Nanobody design against a Parcubacteria YopX domain protein

The starting design was a 115-residue nanobody modelled against a YopX domain-containing protein from the Parcubacteria group, possibly a single domain of that protein. All structures and outcomes here were computed, not measured. Residues are numbered sequentially along each chain, not by an antibody scheme.

Target sequence: MKTIRTKSTKKGRDVSIVGEPINFRGIIYAPVNEQGVIFLFSKVHDDLGIKIEGIQQAYPDARGRRFNGRGWVEERIEFEYKASDFQTHGHDIEKCDIIVCWINDWQDCPIEVIELKNIIKEISK

Starting nanobody: QVQLVESGGGLVQAGGSLRLSCAASGFTLSLNAMAWYRQAPGKEREWVAAINSDGSRTKYADSVKGRFTISRDNAKNTVYLQMNSLKPEDTAVYYCYVNYGKDYWGQGTQVTVSA

The two are predicted to dock like this:
């Protein structure tokens, strides 16, 4: 009896999931995870006036600079799919200045949240 | 093409008021902090006021605090500077400023306050 490789390997394979269509600056579908949020952010950081100084795997994910009306302030940036994932991941809020996310589901967040879904809508107006 | 255009300057008696406008085009004003600066003849340009992207936070130089108010109307892509109780030392060219990938300055509007 030979070893059987079944077609259930194809049927057991995770199907690729895509987000809603956005058709924004070469990105066809919305982010479905943190990596997608990072990539979309790379397309809009100039529109936000944020200069990226570094990206890292450690918390927080990125270091940026932004004009605050008087000077250039360091911004410590964490990327999440949903803003509330920040809490689930147990991140120290005192070490982050901005959460960048696809969906802001954190109504009373004590730090700035940049919701990319809204940002791309504002840019496209 | 990014442009900032100031208006509303003029000649006014001490104690009077003026409202400056800064109309922005070619970028999304609602995503960026904006500032007003001024420069008197022979002096360095000085910061006057700042407003964050949604208008929830404002800051002022000590010399204008309580007399000037910065505001924004993001639907009109415009920032304002309401100047009350004007003094001769407020005489300057007033500029709006944004950084949007690089520094952008308006052409300026002259404010002259006579004694």
């Amino acid at each position: 009896m030979k070893t059987i490789r079944t077609k259930s390997t194809k049927k057991g394979r995770d199907v690729s999931i895509v987000g809603e269509p956005i058709n924004f600056r070469g990105i066809i579908y919305a982010p479905v995870n943190e990596q997608g949020v990072i990539f979309l952010f790379s397309k809009v950081h100039d529109d936000l006036g944020i200069k990226i100084e570094g990206i890292q795997q450690a918390y927080p994910d990125a270091r940026g600079r932004r004009f605050n009306g008087r000077g250039w302030v360091e911004e410590r940036i964490e990327f999440e799919y949903k803003a509330s994932d920040f809490q689930t991941h147990g991140h120290d809020i005192e070490k982050c200045d901005i959460i960048v996310c696809w969906i802001n589901d954190w109504q009373d967040c004590p730090i700035e949240v940049i919701e990319l879904k809204n940002i791309i809508k504002e840019i496209s107006k | 093409q990014v442009q900032l255009v100031e208006s509303g300057g003029g000649l006014v008696q001490a104690g009077g008021s003026l409202r400056l406008s800064c109309a922005a085009s070619g970028f999304t004003l609602s995503l960026n902090a904006m500032a007003w600066y001024r420069q008197a003849p022979g002096k360095e340009r000085e910061w006057v006021a700042a407003i964050n992207s949604d208008g929830s936070r404002t800051k002022y130089a000590d010399s204008v605090k309580g007399r000037f108010t910065i505001s924004r109307d993001n639907a009109k892509n415009t920032v304002y500077l309401q100047m009350n109780s004007l003094k001769p030392e407020d005489t300057a060219v007033y500029y709006c400023y944004v950084n949007y990938g690089k520094d952008y300055w308006g052409q300026g509007t002259q404010v002259t306050v006579s004694a």

In CDR1, binder T28 and S30 met target E122, L31 lay against the helical target residues L48, I119 and I123, and N32 hydrogen-bonded to the backbone of target D47. Binder A33, A35, W47 and A50 lined the target's strand and loop from F67 to R70. In CDR3, Y97 rested on target F67, N99 on target W72 and Y100 on target D47. This was the first working design.

The first candidate, A33H+A35Y+A50L, was predicted to be a weaker binder than the working design. It could not be placed reliably on the target. The binder's alanines had sat against target F67, N68 and G69, so larger side chains may have crowded that turn, though no single replacement could be blamed.

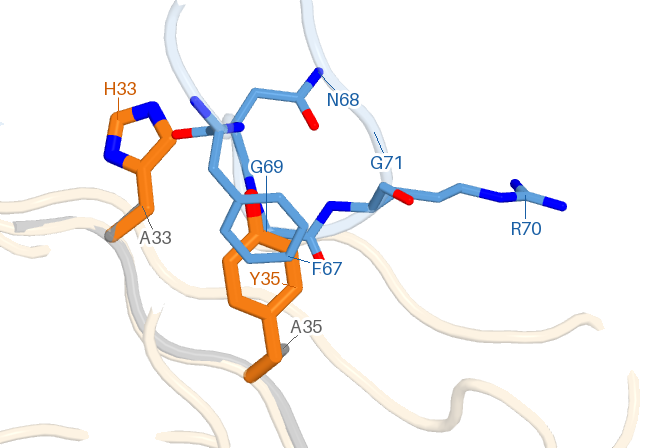
A33H and A35Y overlaid on the earlier pose near target F67 to G71, with old side chains gray, new ones orange and target residues blue. Throughout, dashed lines are the polar contacts of just the one model drawn; the text counts only contacts that most of the models share.

Adding T28S+N32R+A35I was expected to weaken binding, and left the pose uncertain. The candidate trimmed the threonine touching target E122, put a long, charged arginine where asparagine had bonded to the target D47 backbone, and added bulk facing target F67 and G69. Their effects could not be separated.

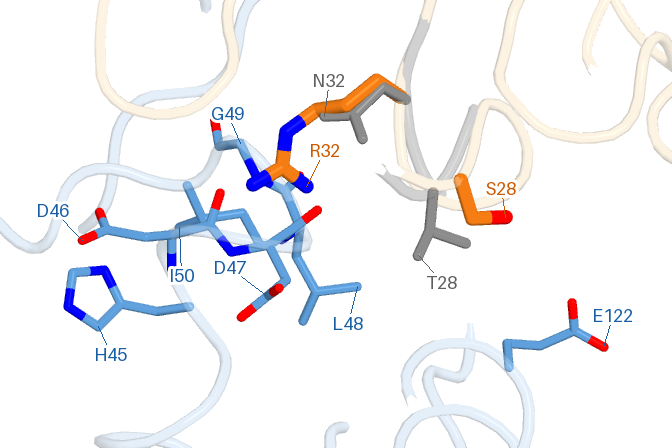
N32R and T28S overlaid on the earlier pose near target H45 to I50 and E122.

After Y97Q, predicted binding fell. The binder's tyrosine had leaned on target F67, and with glutamine no dependable pose emerged. A flexible amide was probably a poor partner for that nonpolar ring.

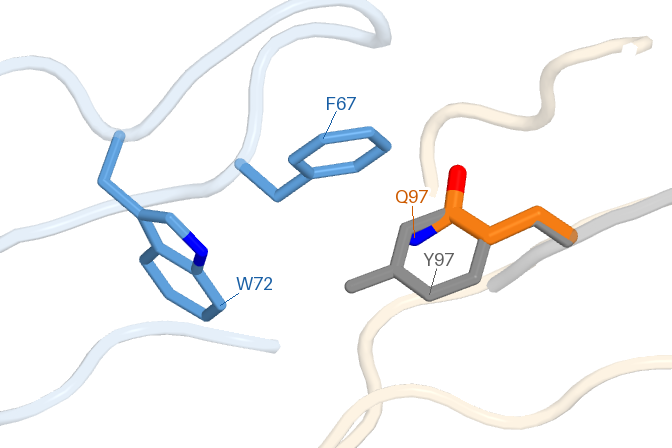
Y97Q overlaid on the earlier pose beside target F67 and W72.

Between S30G+A50L+Y100L and the working design, the prediction favored the working design. The replacements removed the side chains that hydrogen-bonded to target E122 and D47 and enlarged the residue facing target G69. Any of these could have mattered, and the model offered no settled arrangement to distinguish them.

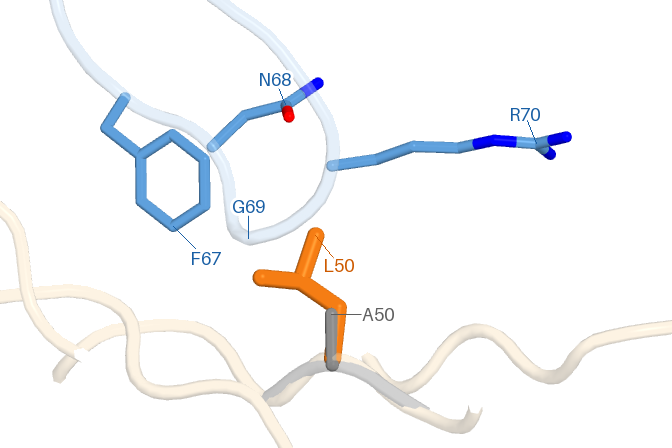
A50L overlaid on the earlier pose near target F67 to R70.

T28I+S30H+A50Q appeared to hurt modelled binding, again without a trustworthy pose. Both small hydroxyl-bearing residues beside target E122 had become bulkier, as had the alanine against target G69. Every candidate enlarging binder A50 had so far lost, but always with other replacements present.

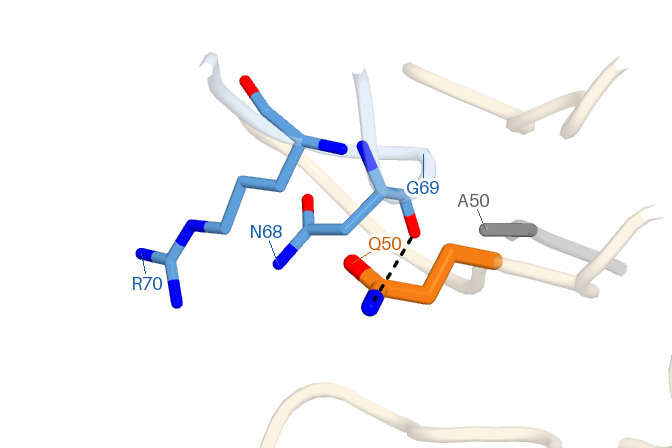
A50Q beside target N68, G69 and R70.

The Y97L candidate was predicted to be a stronger binder and became the working design. Leucine kept the contact with target F67, which binder N99 now also reached. Binder A35 slipped off F67, and binder W47 lost its hydrogen bond to the target G69 backbone. Set beside the glutamine result, this suggested that F67 suited a nonpolar partner, with leucine perhaps fitting more easily than the larger tyrosine.

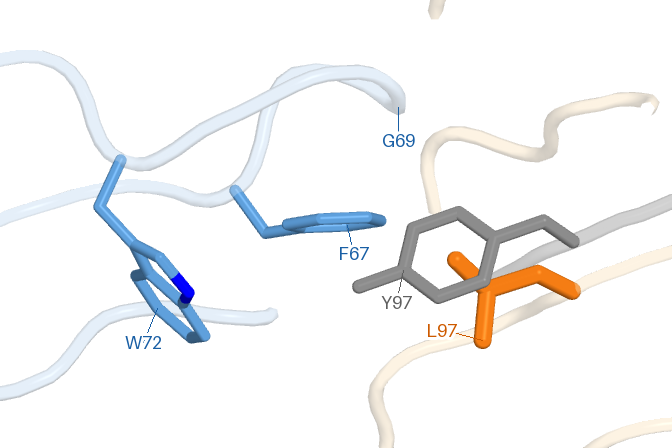
Y97L beside target F67, G69 and W72.

Adding L29F+N32I+G101Q was expected to make binding much tighter, and all three were carried forward. Binder I32 exchanged the asparagine's backbone hydrogen bond for packing against target L48 and G49. Binder Q101 lay against target D46, where glycine had made a backbone bond to target K51. Position 29 had no consistent target contact with either side chain. Elsewhere, binder T28 reached target I123 and binder Y100 lost its hydrogen bond to target D47. Added packing plausibly outweighed the lost bonds, but this candidate alone could not assign the credit.

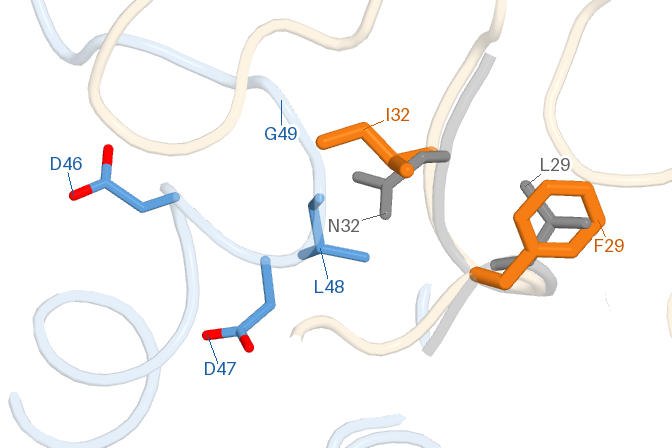
N32I and L29F with target D46 to G49.

With I32V, computed binding declined. Where the binder's isoleucine had pressed against target L48 and G49, valine only grazed them and D47. Being one carbon smaller apparently left it unable to fill the space.

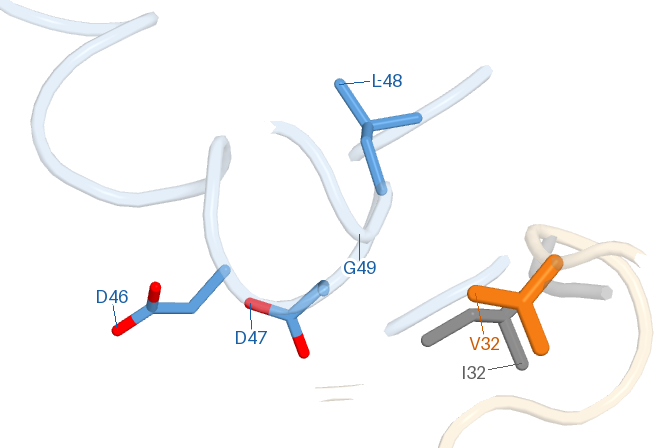
I32V beside target D46 to G49.

Comparing S30G with the working design gave the working design the predicted advantage. Glycine could not replace the serine's hydrogen bond to target E122. Binder T28 also left E122, and binder I32 shifted from target L48 and G49 to D47. The serine therefore seemed to help position the whole CDR1 loop, which a flexible glycine may also have loosened.

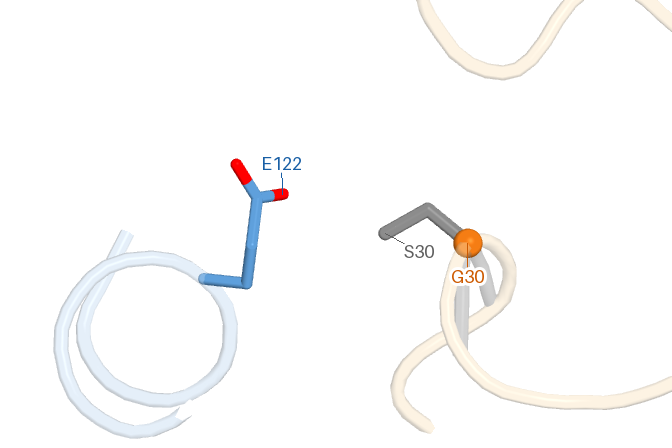
S30G beside target E122.

A33H, now tried alone, seemed to harm predicted binding. The binder's histidine gave up alanine's contact with target N68, touching target R66 and hydrogen-bonding to the F67 backbone instead. Meanwhile binder I32 lost target G49 and binder Y100 lost target D46. The larger ring apparently made its new contacts at the expense of the fit elsewhere.

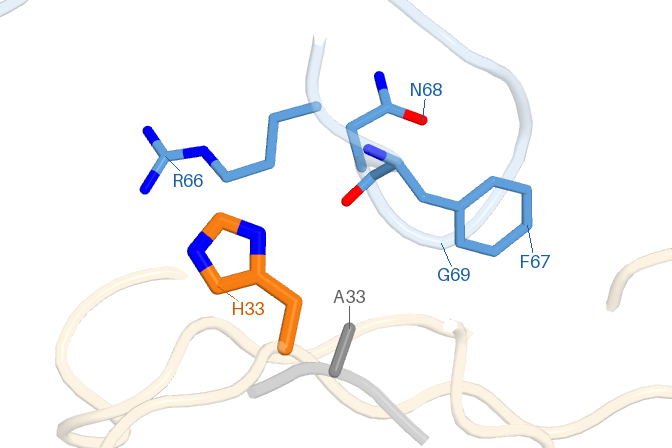
A33H beside target R66 to G69.

T28K was modelled as a much weaker binder than the working design. Threonine had rested on target E122 and I123. Lysine kept I123 and hydrogen-bonded to the backbones of target I123 and K125, but did not pair with the acidic E122. Binder S30 lost its bond to E122, and binder L31 came away from target I119 and E122. Reaching toward the target's chain end probably drew CDR1 off the helix.

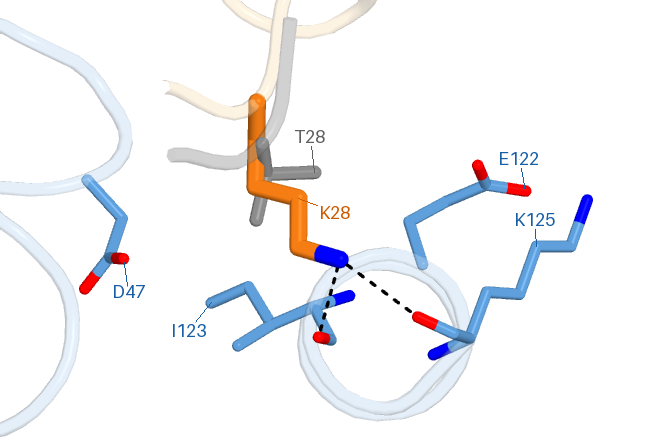
T28K with target D47, E122, I123 and K125.

Introducing I32N, which restored the original residue, was expected to weaken binding greatly. The hydrogen bond to the target D47 backbone returned in place of packing on L48 and G49. Binder T28 moved from target E122 to bond with that same backbone, binder L31 lost target I123, and binder Y100 lost target D46. This reversal showed that position 32 mattered on its own, and suggested that nonpolar packing there was worth more than the hydrogen bonds.

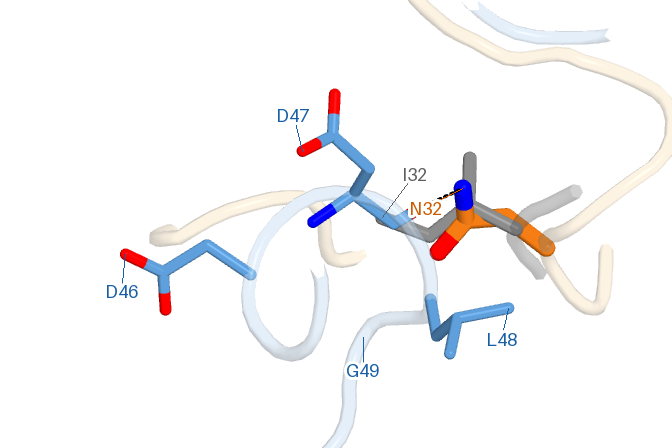
I32N beside target D46 to G49.

After T28N+I32V+N99D, predicted binding dropped sharply. Binder N28 traded target E122 and I123 for a hydrogen bond to target D47, and V32 again made only glancing contact. Binder D99 stayed on target F67 and W72 and added a hydrogen bond to W72. Binder A35 regained target F67, while binder Y100 lost target D46. Valine alone had cost less, so one or both of the other replacements probably contributed.

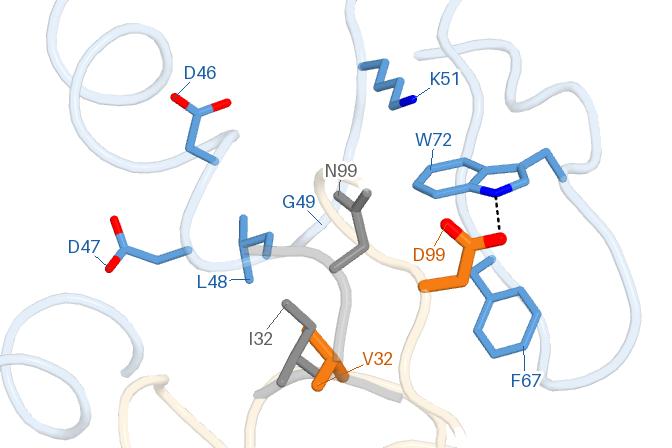
N99D and I32V with target D46 to G49, K51, F67 and W72.

I32L against the working design came out in the candidate's favor in the prediction, and it became the new working design. The binder's leucine lay against target D47 and L48, whereas isoleucine had met L48 and G49. The two are the same size, so the gain probably came from shape, with leucine branching farther from the backbone.

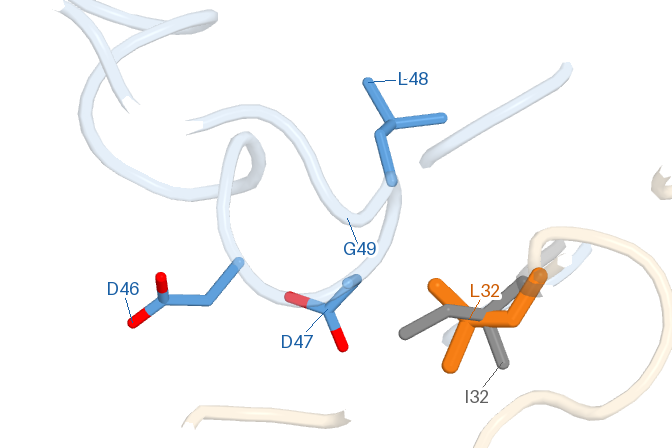
I32L beside target D46 to G49.

L32D+A50R+Y100F looked very damaging to modelled binding, and no reliable pose was found. It put a negative charge where leucine had met target D47 and L48, a large positive residue near target G69 and R70, and a ring without its hydroxyl beside target D46 and D47. Repulsion between like charges and crowding were both plausible, but neither was isolated.

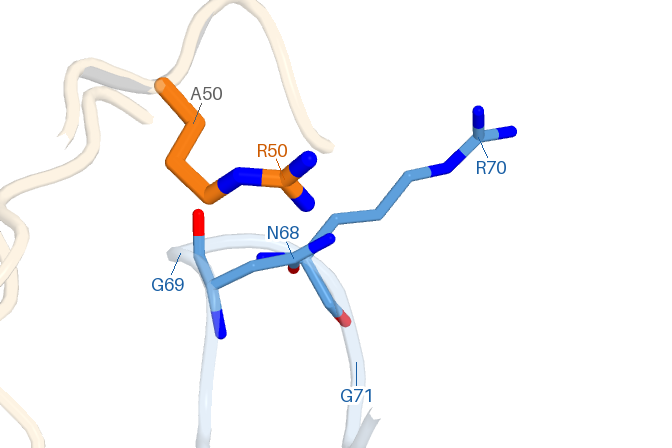
A50R overlaid on the earlier pose near target N68 to G71.

The L97T candidate was predicted to bind far more weakly than the working design. The shorter, more polar threonine no longer held target F67, and binder Q101 lost both its packing and its hydrogen bond with target D46. Position 97 seemed to need nonpolar reach, which may also have steadied the rest of CDR3.

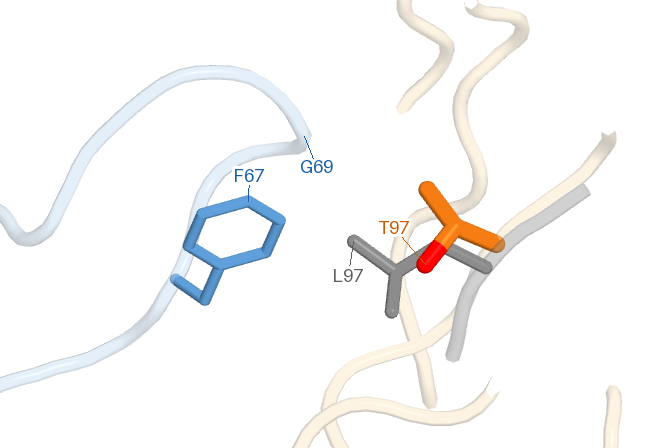
L97T beside target F67 and G69.

Making the replacement N99S was expected to leave binding about the same, and the working design was kept. Serine retained target F67 but not W72. The hydrogen bond to the target G69 backbone passed from binder Y37 to W47, and binder Y100 and Q101 stopped packing on target D46. The contacts did not explain why these losses cost so little.

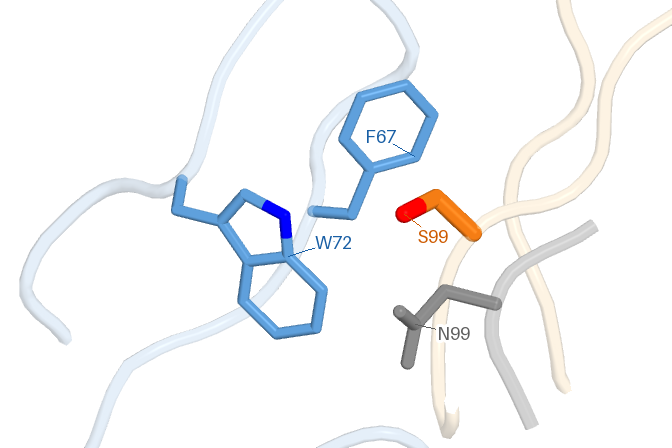
N99S beside target F67 and W72.

The best design overall was the one produced by I32L, carrying L29F+N32L+Y97L+G101Q relative to the start. It was predicted to bind far better than the starting nanobody, with a confidently modelled interface.

Final nanobody: QVQLVESGGGLVQAGGSLRLSCAASGFTFSLLAMAWYRQAPGKEREWVAAINSDGSRTKYADSVKGRFTISRDNAKNTVYLQMNSLKPEDTAVYYCLVNYQKDYWGQGTQVTVSA

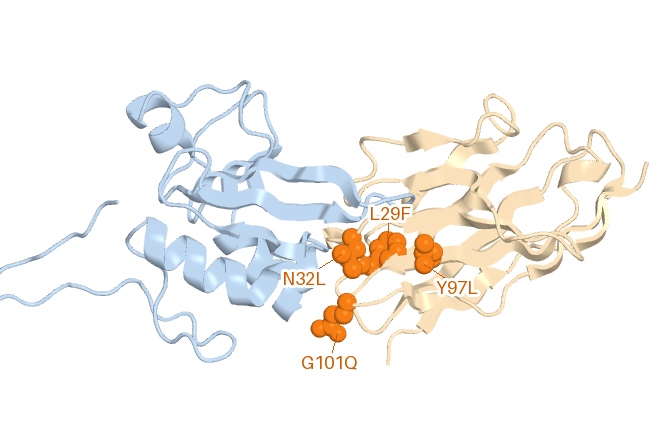
The whole final complex, with the target pale blue, the binder pale orange and the side chains that differ from the start as orange spheres.

The predictions favored a binder that covered two parts of this target. On the helical patch, binder position 32 did best with a nonpolar side chain large enough to rest on target L48: leucine led isoleucine, while valine and especially asparagine fell behind. Binder L31, never varied, spanned target D47, L48, I119, E122 and I123. The small hydroxyl-bearing T28 and S30 suited target E122, and lysine at 28 or glycine at 30 was disfavored.

On the F67 to W72 strands and loop, the predictions favored leucine at binder position 97 over tyrosine, and disfavored the polar glutamine and threonine. Alanine beat histidine at 33. Small residues also looked safest at 35 and 50, facing target G69, although larger ones were only tried in combinations. Position 99 tolerated serine as well as asparagine. Binder Y100 and Q101 covered the acidic target pair D46 and D47, but their individual value, like that of F29, was not established. Overall, the predictions favored well-fitted nonpolar contact at target L48 and F67, and argued against bulk beside the N68 and G69 turn or new hydrogen bonds that displaced CDR1.